Reading a binding interface through its mutations: a minibinder against an SRPBCC family protein

The target is an SRPBCC family protein from Bacteroidales bacterium, and the sequence used here may be a single domain of it. Proteins of this family share a fold built around a deep, largely nonpolar cavity.

Target sequence: MSTYTRFDSRTAKVNYSPEVVYNFATDIRNFRRFIPSGSFSDIDFRQDSCSFRADYLGTVSVQLSERVIYKKIVFSGNAMMQNDFSITLFLHETPERHSEIKLIFEAEMNPFLKMAASEPLRKFLDTMMDEIENFSGWADINEYNQPL

The site on the target is mostly greasy. Its helices contribute Phe31, Phe34, Phe112, Leu113, Met115, Ala116, Pro120, Phe124, Thr127 and Met128, and its strands add Phe45, Phe52, Val60, Phe75, Phe85, Ile87 and Phe105. Polar features are fewer: Asn83, Glu108, Glu131 and some exposed backbone.

The binder is a 63-residue minibinder with two helices joined by a short loop.

Starting binder sequence: MKKKEKLYKKAVKKLNKKINSAIDKFSSKGGKGSLIFILIALIGTMYSIADEAYKKYKKALKK

Predicted starting complex, target first:
Amino acid sequence: MSTYTRFDSRTAKVNYSPEVVYNFATDIRNFRRFIPSGSFSDIDFRQDSCSFRADYLGTVSVQLSERVIYKKIVFSGNAMMQNDFSITLFLHETPERHSEIKLIFEAEMNPFLKMAASEPLRKFLDTMMDEIENFSGWADINEYNQPL
Amino acid sequence: MKKKEKLYKKAVKKLNKKINSAIDKFSSKGGKGSLIFILIALIGTMYSIADEAYKKYKKALKK
């Protein structure tokens, strides 16, 4: 029996306003610089979506499916034409006018996969939050990320 | 029941080990900031590895 499995991250604290973080994260082209070299092909980045081909995945697609300005962004994706997943980014402004970021990862997982993958995925999500806290490019929009 | 449960747990443990290996491999290839794409690649890899592991488990049950 397959159900959607949900993983909540810890909160990441970043020294950037929700407006800066939101503006960065809602233009998917800003993530192009982070694609690992040599691992992906047929790469296509657009403002509200991206797609690429990876070993064992076939084609993967991700799109912005929901946004609440400065508060919430939902990225919906599909892998292997059959496996839906989503990543939700929540933003909260601190009294210092910085951001607290929380990620929710959801994916359809049968009990077999859920049992095998839950612990590694939780650890990976914690590592992602560490990277988010150490990222300093939130306000850095360069020329190759210009509007269509 | 007891044989089926043992084989199932063994398959889960093998799959868990393969998933952890895939994470290590992807993490060594990616630079900082690439974790979102590594997560997506990991999701797809997990489905492929899990499908293969499940097929092997089902084959072992037939013996």
């Amino acid at each position: 029996m397959s159900t959607y499995t949900r993983f909540d991250s810890r909160t990441a604290k970043v020294n950037y306003s929700p407006e800066v973080v939101y503006n960065f994260a809602t233009d998917i082209r800003n993530f192009r610089r982070f694609i690992p070299s040599g691992s992906f092909s047929d790469i296509d980045f657009r403002q509200d979506s991206c797609s690429f081909r990876a070993d064992y995945l076939g084609t993967v697609s991700v799109q912005l499916s929901e946004r609440v300005i400065y508060k919430k962004i939902v990225f919906s994706g599909n892998a292997m034409m059959q496996n839906d997943f989503s990543i939700t980014l929540f933003l909260h402004e601190t009294p210092e006018r910085h951001s607290e970021i929380k990620l929710i990862f959801e994916a359809e997982m049968n009990p077999f996969l859920k049992m095998a993958a839950s612990e590694p995925l939780r650890k990976f999500l914690d590592t992602m939050m560490d990277e988010i806290e150490n990222f300093s490019g939130w306000a850095d929009i360069n020329e190759y990320n210009q509007p269509l | 029941m007891k044989k089926k449960e043992k084989l199932y747990k063994k398959a889960v443990k093998k799959l868990n080990k393969k998933i952890n290996s895939a994470i290590d491999k992807f993490s060594s290839k990616g630079g900082k900031g690439s974790l979102i794409f590594i997560l997506i690649a990991l999701i797809g890899t997990m489905y492929s590895i899990a499908d293969e592991a499940y097929k092997k488990y089902k084959k072992a049950l037939k013996k």

In the starting design, binder helix 1 lays Val12, Leu15, Ile19 and Ile23 along the target's Phe112, Ala116, Pro120 and Phe124. Binder helix 2 sets Leu35, Phe37, Leu39, Ile40 and Ile43 among the target's aromatic residues. Binder Tyr8, Asn16 and Tyr47 also hydrogen-bond through their side chains to target backbone. All structures and binding outcomes below are computed by a model, not measured. Each variant is built on the current lead, the best design so far.

Problem. The first variant carries K32R/L39I/A41T. Binder Lys32, in the loop, only grazes target Phe34 and Glu131. Binder Leu39 rests on target Phe124 and Met128, and binder Ala41 on target Phe40. Does this set of mild mutations help?

Solution. The variant is predicted to bind worse, so the starting design remains the current lead. Arg32 gains a salt bridge with target Glu131, while Ile39 and Thr41 keep the old contacts. Binder Leu15 loses touch with target Leu113, but the contacts don't clearly explain the result.

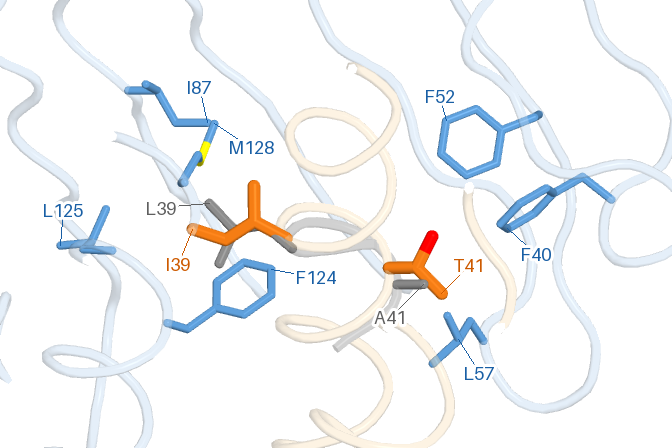
Close-up of L39I and A41T with target Phe40, Phe124 and Met128; old side chains are gray, new ones orange and target residues blue. In every panel, a dashed line is a polar contact in that particular model; the text counts only contacts that most of the models share.

Problem. The next variant is I19W/L39M. Binder Ile19 sits in helix 1 against target Ala116, Ala117 and Pro120; binder Leu39 again covers Phe124 and Met128. Can the site take a much larger ring at 19 and a more flexible chain at 39?

Solution. By the model, this variant is much less likely to bind, and the current lead stands. The model doesn't settle on a binding pose it trusts, so no new contacts can be read. Trp19 may simply be too bulky beside the small target alanines, though L39M came with it and the blame can't be divided.

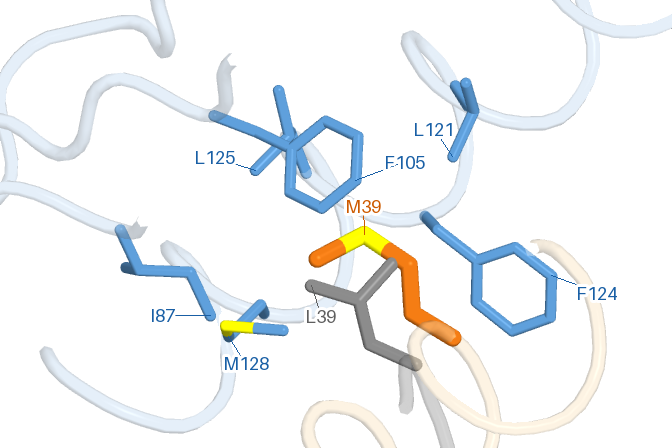
Close-up of L39M with target Ile87, Phe105, Phe124 and Met128.

Problem. Consider N20G/L39A, which trims two side chains. Binder Asn20 lies against target Pro120, and binder Leu39 against Phe124 and Met128. How much do they matter?

Solution. Predicted affinity is lower, and the mutations are not kept. Gly20 has no lasting contact with the target, and Ala39 keeps Phe124 but loses Met128. Nearby, binder Ile36 lets go of Met128 and binder Ile40 of Phe85. Lost nonpolar surface is a likely reason, shared between the two sites in unknown proportion.

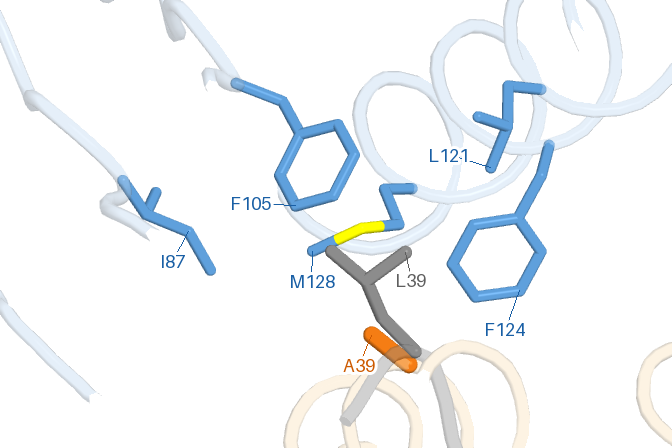
Close-up of L39A with target Ile87, Phe124 and Met128.

Problem. I36F is a single mutation. Binder Ile36, near the start of helix 2, touches only target Met128. What would an aromatic ring do here?

Solution. I36F is expected to help, and it becomes the current lead. Phe36 now contacts target Phe75 and Ile87 in place of Met128. The likely reason is that a flat, nonpolar ring suits this aromatic-rich part of the site.

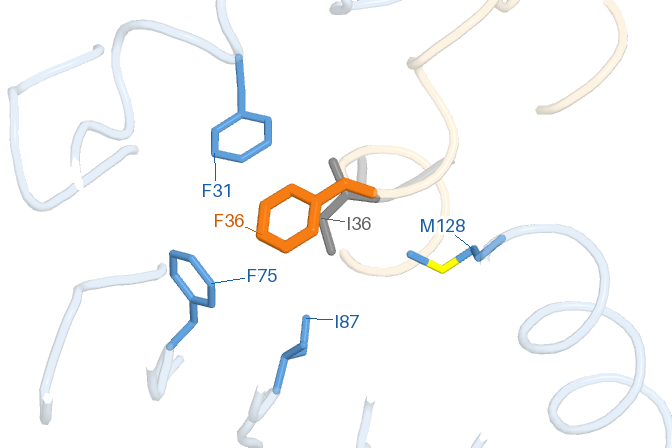
Close-up of I36F with target Phe31, Phe75, Ile87 and Met128.

Problem. V12I/F36L swaps nonpolar residues for other nonpolar residues. Binder Val12 lies on target Phe112, Met115 and Ala116, and binder Phe36 on Phe75 and Ile87. Is any greasy side chain good enough?

Solution. The model expects this pair to hurt, so the lead keeps Val12 and Phe36. Ile12 touches the same three residues as before, whereas Leu36 contacts Phe31 and gives up Phe75 and Ile87. Binder Tyr8 also loses Met115. The loss of the ring at 36 is a plausible cause, but V12I hasn't been tested apart from it.

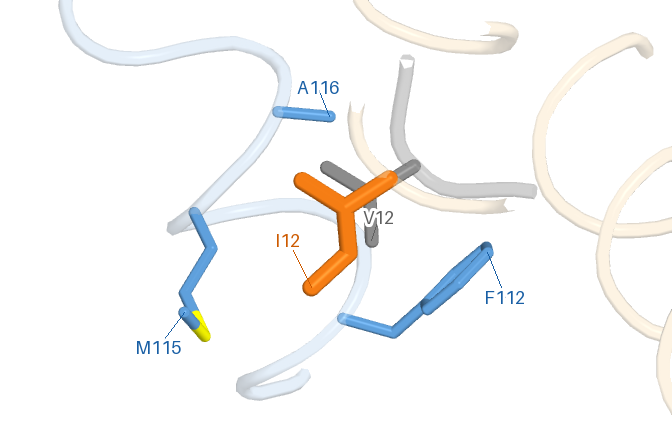
Close-up of V12I with target Phe112, Met115 and Ala116.

Problem. V12N/K32F puts a polar residue in helix 1 and an aromatic one in the loop. Binder Val12 covers target Phe112, Met115 and Ala116; binder Lys32 makes only slight contact with Phe34 and Glu131. Which way does the balance fall?

Solution. Predicted affinity is far lower, and the lead is unchanged. Phe32 makes many new contacts, with target Phe31, Met128, Glu131, Ile132, Phe135 and Trp138, and binder Ser34 gains a hydrogen bond to the backbone of Phe34. Asn12 bonds to the backbone of Ala116 but loses Phe112 and Met115. A polar side chain in a nonpolar patch may be costly, although the pair leaves this unproven.

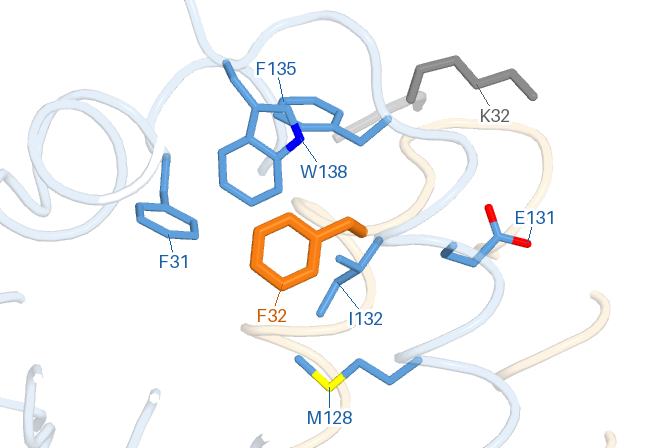
Close-up of K32F with target Phe31, Met128, Glu131, Phe135 and Trp138, the old binder laid onto the new pose.

Problem. In F26V/L35E, binder Phe26 has no lasting target contact. Binder Leu35, at the start of helix 2, covers target Phe124, Thr127, Met128 and Glu131. Can position 35 carry a negative charge?

Solution. This variant is predicted to bind worse, and neither mutation is carried forward. Glu35 keeps Met128 and Glu131 but loses Phe124 and Thr127, and Val26 still touches nothing steadily. The likely trouble is that Glu35 places a negative charge close to the target's own Glu131.

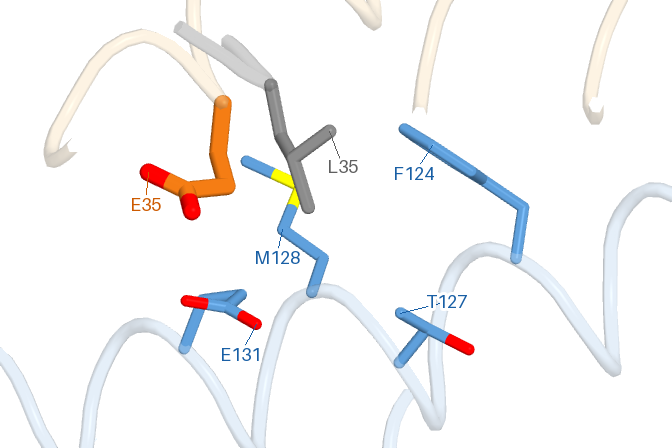
Close-up of L35E with target Phe124, Thr127, Met128 and Glu131.

Problem. G30Y/L35A adds a large side chain near the end of helix 1 and shortens one in helix 2. Binder Gly30 scarcely meets target Pro36, while binder Leu35 covers Phe124, Thr127, Met128 and Glu131. Is the exchange worthwhile?

Solution. By the model, this variant is more likely to bind, and both mutations join the current lead. Tyr30 rests on target Pro36 and Ser39. Ala35 loses only Thr127, and its backbone gains a hydrogen bond to Glu131. Elsewhere, Met46 gains Met109, while Phe36 loses Phe75 and Ile40 loses Val62. Tyr30's added contact surface may help, but the two mutations aren't separated.

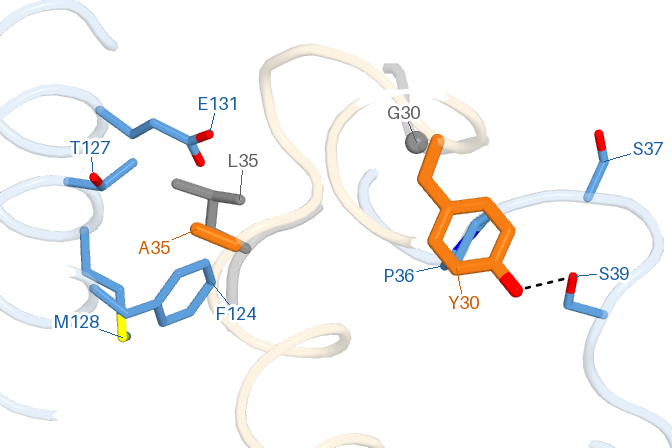
Close-up of L35A and G30Y with target Pro36, Ser39, Phe124, Met128 and Glu131.

Problem. S34V/Y54A changes the loop and the far end of helix 2. Binder Ser34 hydrogen-bonds to the backbone of target Phe34, and binder Tyr54 lies on target Phe112. What follows when both side chains go?

Solution. The pair is expected to hurt badly, and the lead stays put. Val34 swaps the hydrogen bond for nonpolar contact with Phe34, and Ala54 hardly reaches Phe112. Binder Phe37 and Ile40 gain Cys50 and Val62, while Met46 loses Met109 and Leu113. Losing the ring at 54 may contribute; its share is unknown.

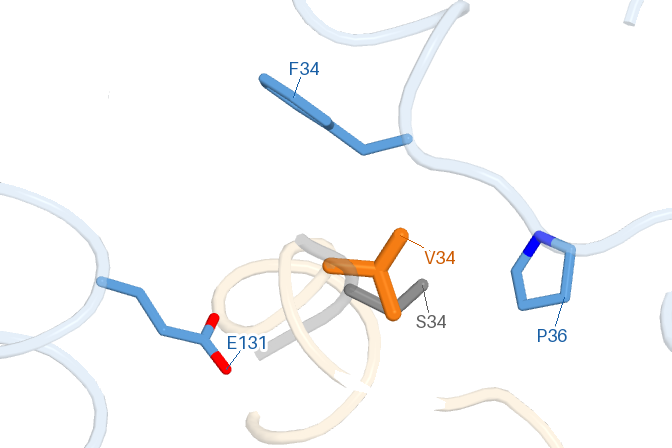
Close-up of S34V with target Phe34, Pro36 and Glu131.

Problem. L15R is tested alone. Binder Leu15, in the middle of helix 1, is held between target Phe112, Leu113 and Ala116. Could a long charged side chain take its place?

Solution. Predicted affinity falls sharply, and Leu15 stays. The model gives no pose it trusts, so Arg15 has no contacts worth reading. The probable reason is that a positive charge is poorly matched to these nonpolar neighbors.

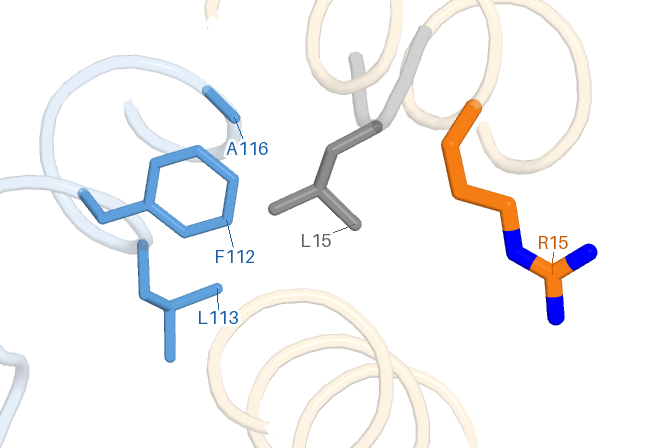
Close-up of L15R with target Phe112, Leu113 and Ala116, the variant laid onto the earlier design's pose.

Problem. A35S/L39Y adds a hydroxyl at each of two helix 2 positions. Binder Ala35 touches target Phe124, Met128 and Glu131 and bonds to Glu131 through its backbone; binder Leu39 covers Phe124 and Met128. Do more contacts mean better binding?

Solution. Not here: the variant is predicted to bind far worse, and the lead is unchanged. Ser35 adds a side-chain hydrogen bond to Glu131 but loses Phe124 and Met128. Tyr39 reaches Ile87, Phe105 and Leu121 as well as its old partners, and binder Leu42 and Ser48 gain contacts with Phe124 and Met80. The contact list, richer overall, doesn't explain the drop.

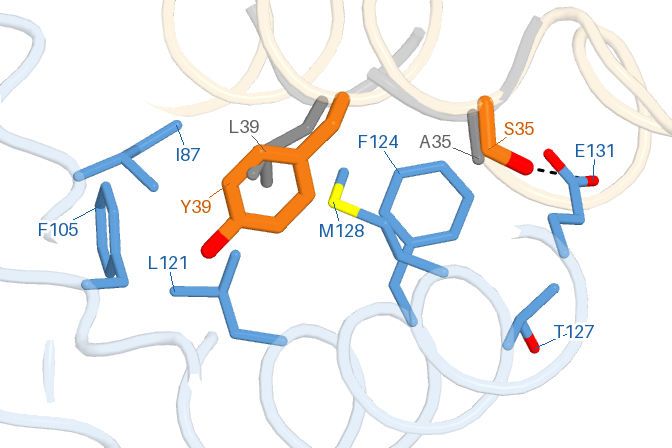
Close-up of L39Y and A35S with target Ile87, Phe105, Phe124, Met128 and Glu131.

Problem. Y47E is another single mutation. Binder Tyr47, in helix 2, touches target Asn83 and Leu113, and its side chain hydrogen-bonds to the backbone of Glu108. What does a shorter, acidic residue do?

Solution. Predicted affinity is essentially unchanged, so the current lead keeps Tyr47. Glu47 forms a hydrogen bond with Asn83 but loses Leu113 and the bond to Glu108's backbone, and binder Met46 loses Met109. The new bond may offset some of these losses.

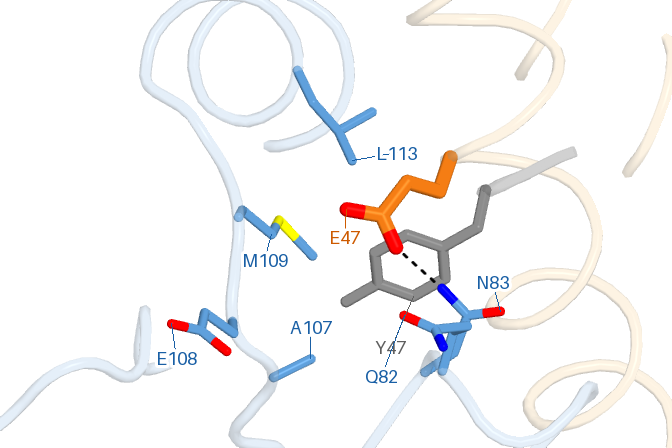
Close-up of Y47E with target Asn83, Glu108 and Leu113.

Problem. N20D/I23M alters two neighbors on helix 1. Binder Asn20 rests on target Pro120, and binder Ile23 on Pro120 and Phe124. Are these conservative swaps harmless?

Solution. By the model, the variant is much less likely to bind, and it is set aside. Met23 keeps both contacts, while Asp20 only brushes Pro120 and Lys123. Contacts also disappear at a distance: Leu15 with Leu113, Ala35 with Glu131, and Met46 with Met109. These changes don't show which mutation matters more.

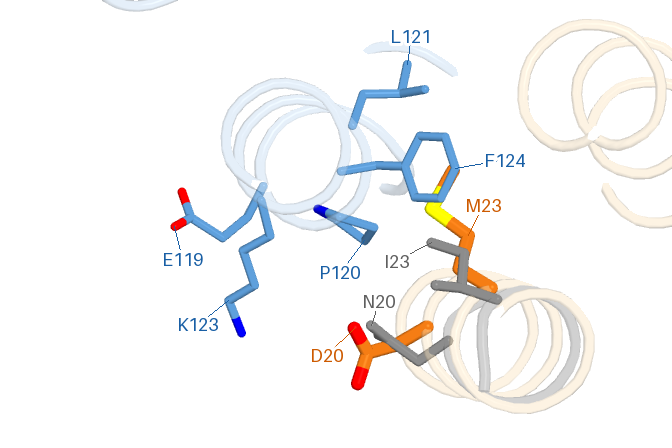
Close-up of I23M and N20D with target Pro120, Lys123 and Phe124.

Problem. N16S/Y54W shortens a polar residue and enlarges an aromatic one. Binder Asn16 touches target Ala116 and hydrogen-bonds to its backbone, and binder Tyr54 covers target Phe112. What is the combined effect?

Solution. The pair is predicted to bind better and becomes the current lead. Ser16 keeps both the contact and the hydrogen bond, and Trp54 stays on Phe112. Ile40 loses Phe85 and Met46 loses Leu121, so the contact list alone doesn't account for the gain. Trp's larger aromatic surface against Phe112 is a possible reason.

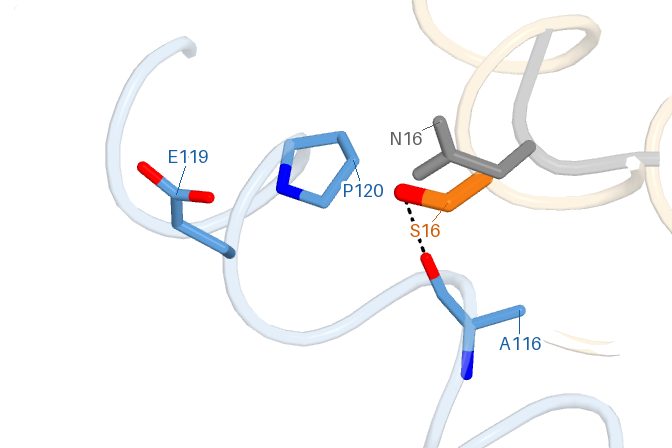
Close-up of N16S with target Ala116, Glu119 and Pro120.

Problem. In Y30K/L39Q, two nonpolar or aromatic contacts face polar replacements. Binder Tyr30 touches target Pro36, Ser39 and Phe40 and hydrogen-bonds to target Tyr56. Binder Leu39 covers Ile87, Phe124 and Met128. Can polar chains stand in?

Solution. The mutations are expected to hurt badly, and the lead remains as it was. Lys30 makes no lasting contact, and Gln39 loses Ile87. Phe37 and Ile40 pick up Cys50, Val62 and Phe85, but Leu15, Asn20 and Met46 lose Leu113, Pro120 and Met109. Missing aromatic contact at 30 and added polarity at 39 are both plausible causes.

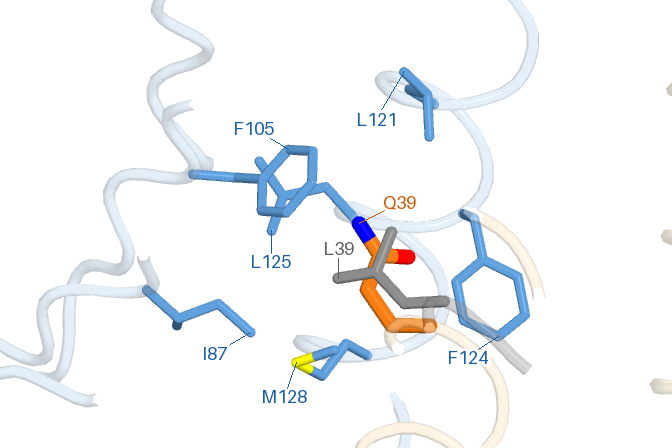
Close-up of L39Q with target Ile87, Phe124 and Met128.

Problem. S34A/I43V/A50S makes three small changes. Binder Ser34 hydrogen-bonds to the backbone of target Phe34, binder Ile43 sits on Phe85 and Phe105, and binder Ala50 on Leu113. Do they add up to anything?

Solution. The model sees practically no difference, and the lead is kept. Val43 and Ser50 hold their contacts. Ala34 loses the hydrogen bond and only skims Phe34, Pro36 and Glu131. Elsewhere, Ile40 and Met46 gain Phe85 and Leu121, while Ala35 loses Glu131 and Met46 loses Met109 and Leu113. Any individual effects may cancel.

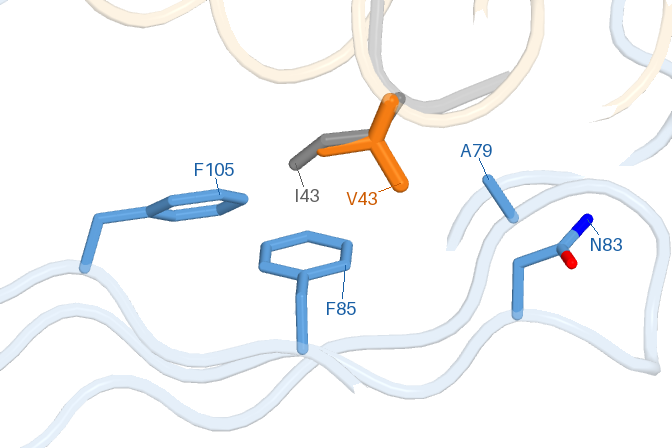
Close-up of I43V with target Phe85 and Phe105.

Problem. A11R/S34N introduces a charge in helix 1 and a larger polar residue in the loop. Binder Ala11 lies on target Phe112, and binder Ser34 bonds to the backbone of Phe34. Does either spot have room to spare?

Solution. This variant is predicted to bind far worse, leaving the lead in place. Arg11 still touches Phe112, but Asn34 loses the hydrogen bond and makes only faint contact with Phe34, Ile35 and Glu131. Met46 trades Met109 for Leu121, and Leu15 loses Leu113. A charge at 11 beside nonpolar Phe112 is a possible cause, not an isolated one.

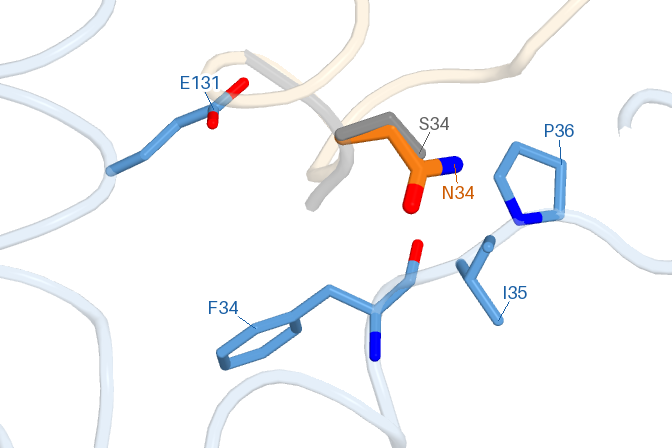
Close-up of S34N with target Phe34, Ile35, Pro36 and Glu131.

Problem. S27I/G33R/G44P changes three sites. Binder Ser27 has no lasting contact; the backbone of binder Gly33 hydrogen-bonds to target Glu131; binder Gly44, within helix 2, lightly meets target Leu57, Ala79 and Met80. What should a reader expect?

Solution. Predicted affinity is higher, and all three mutations enter the current lead. Ile27 reaches Phe124, and Pro44 settles firmly on Leu57, Ala79 and Met80. Arg33 loses the backbone bond and only grazes the target's Arg33, Phe34 and Glu131. Lys32 gains Thr127 and Glu131, and Phe36 regains Phe75; Ala35 loses Glu131, and Met46 loses Met109. Added nonpolar contact at 27 and 44 is a likely reason, with no way to rank the three.

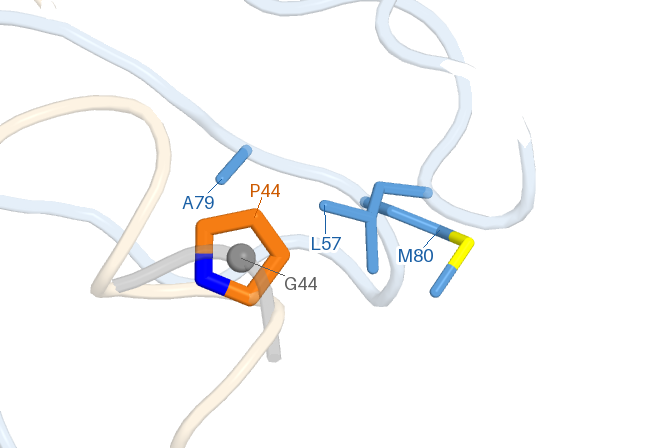
Close-up of G44P with target Leu57, Ala79 and Met80.

Problem. A35E/Y47R places opposite charges at two helix 2 positions. Binder Ala35 touches target Met128; binder Tyr47 touches Asn83 and Leu113 and bonds to the backbone of Glu108. Is either charge welcome?

Solution. The variant is predicted to bind much worse, so the lead doesn't change. Arg47 keeps the Glu108 backbone bond and adds one to Asn83, but loses Leu113. Glu35 touches Phe124, Met128 and Glu131. Lys32, Phe36 and Phe37 lose Thr127, Phe75 and Phe31. Glu35's negative charge near Glu131 is again a likely problem, though Y47R may share the blame.

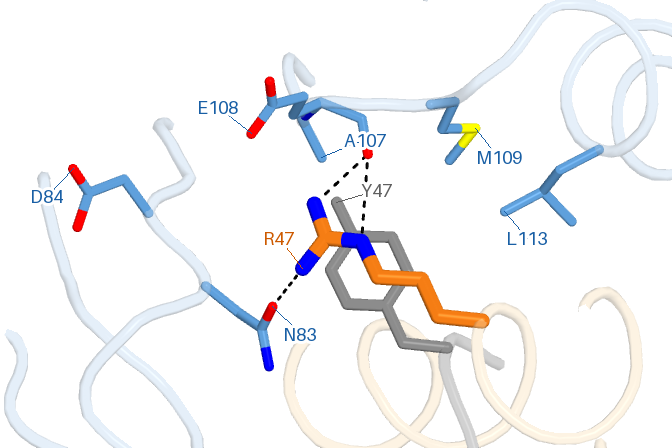
Close-up of Y47R with target Asn83, Glu108 and Leu113.

The overall best is therefore the lead formed by S27I/G33R/G44P on top of the earlier gains. It carries N16S, S27I, G30Y, G33R, L35A, I36F, G44P and Y54W relative to the start, and is predicted to bind far better than the starting design.

Final binder sequence: MKKKEKLYKKAVKKLSKKINSAIDKFISKYGKRSAFFILIALIPTMYSIADEAWKKYKKALKK

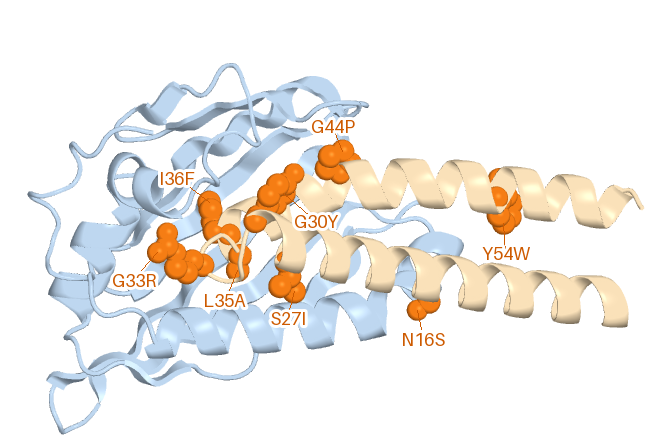
The whole final complex, with the target pale blue, the binder pale orange and the side chains that differ from the start as orange spheres.

What does this target want from a binder? The predictions favor a nonpolar face on helix 1, with Val12, Leu15, Ile19 and Ile23 along target Phe112, Ala116, Pro120 and Phe124. Leu15 gives the clearest warning, since arginine there fails badly on its own. At 16, a small polar residue that bonds to the backbone of Ala116 is compatible with the best design.

On helix 2, the predictions favor an aromatic ring at 36, where phenylalanine alone brings a gain. They also favor keeping Leu39: isoleucine, methionine, alanine, tyrosine and glutamine all appear in losing variants, though always with other mutations. Position 35 accepts alanine, while glutamate near target Glu131 is best avoided. Aromatic residues at 30 and 54, and nonpolar ones at 27 and 44, belong to winning combinations, but their separate contributions are unknown.

Tyr47 is less decisive than its contacts suggest, because glutamate does about as well. Ser34 likewise loses its hydrogen bond in one combination without a net predicted cost. The safest reading is to match the greasy surface with well-fitted nonpolar and aromatic side chains, keep charge out of its center, and not assume that more contacts mean tighter predicted binding.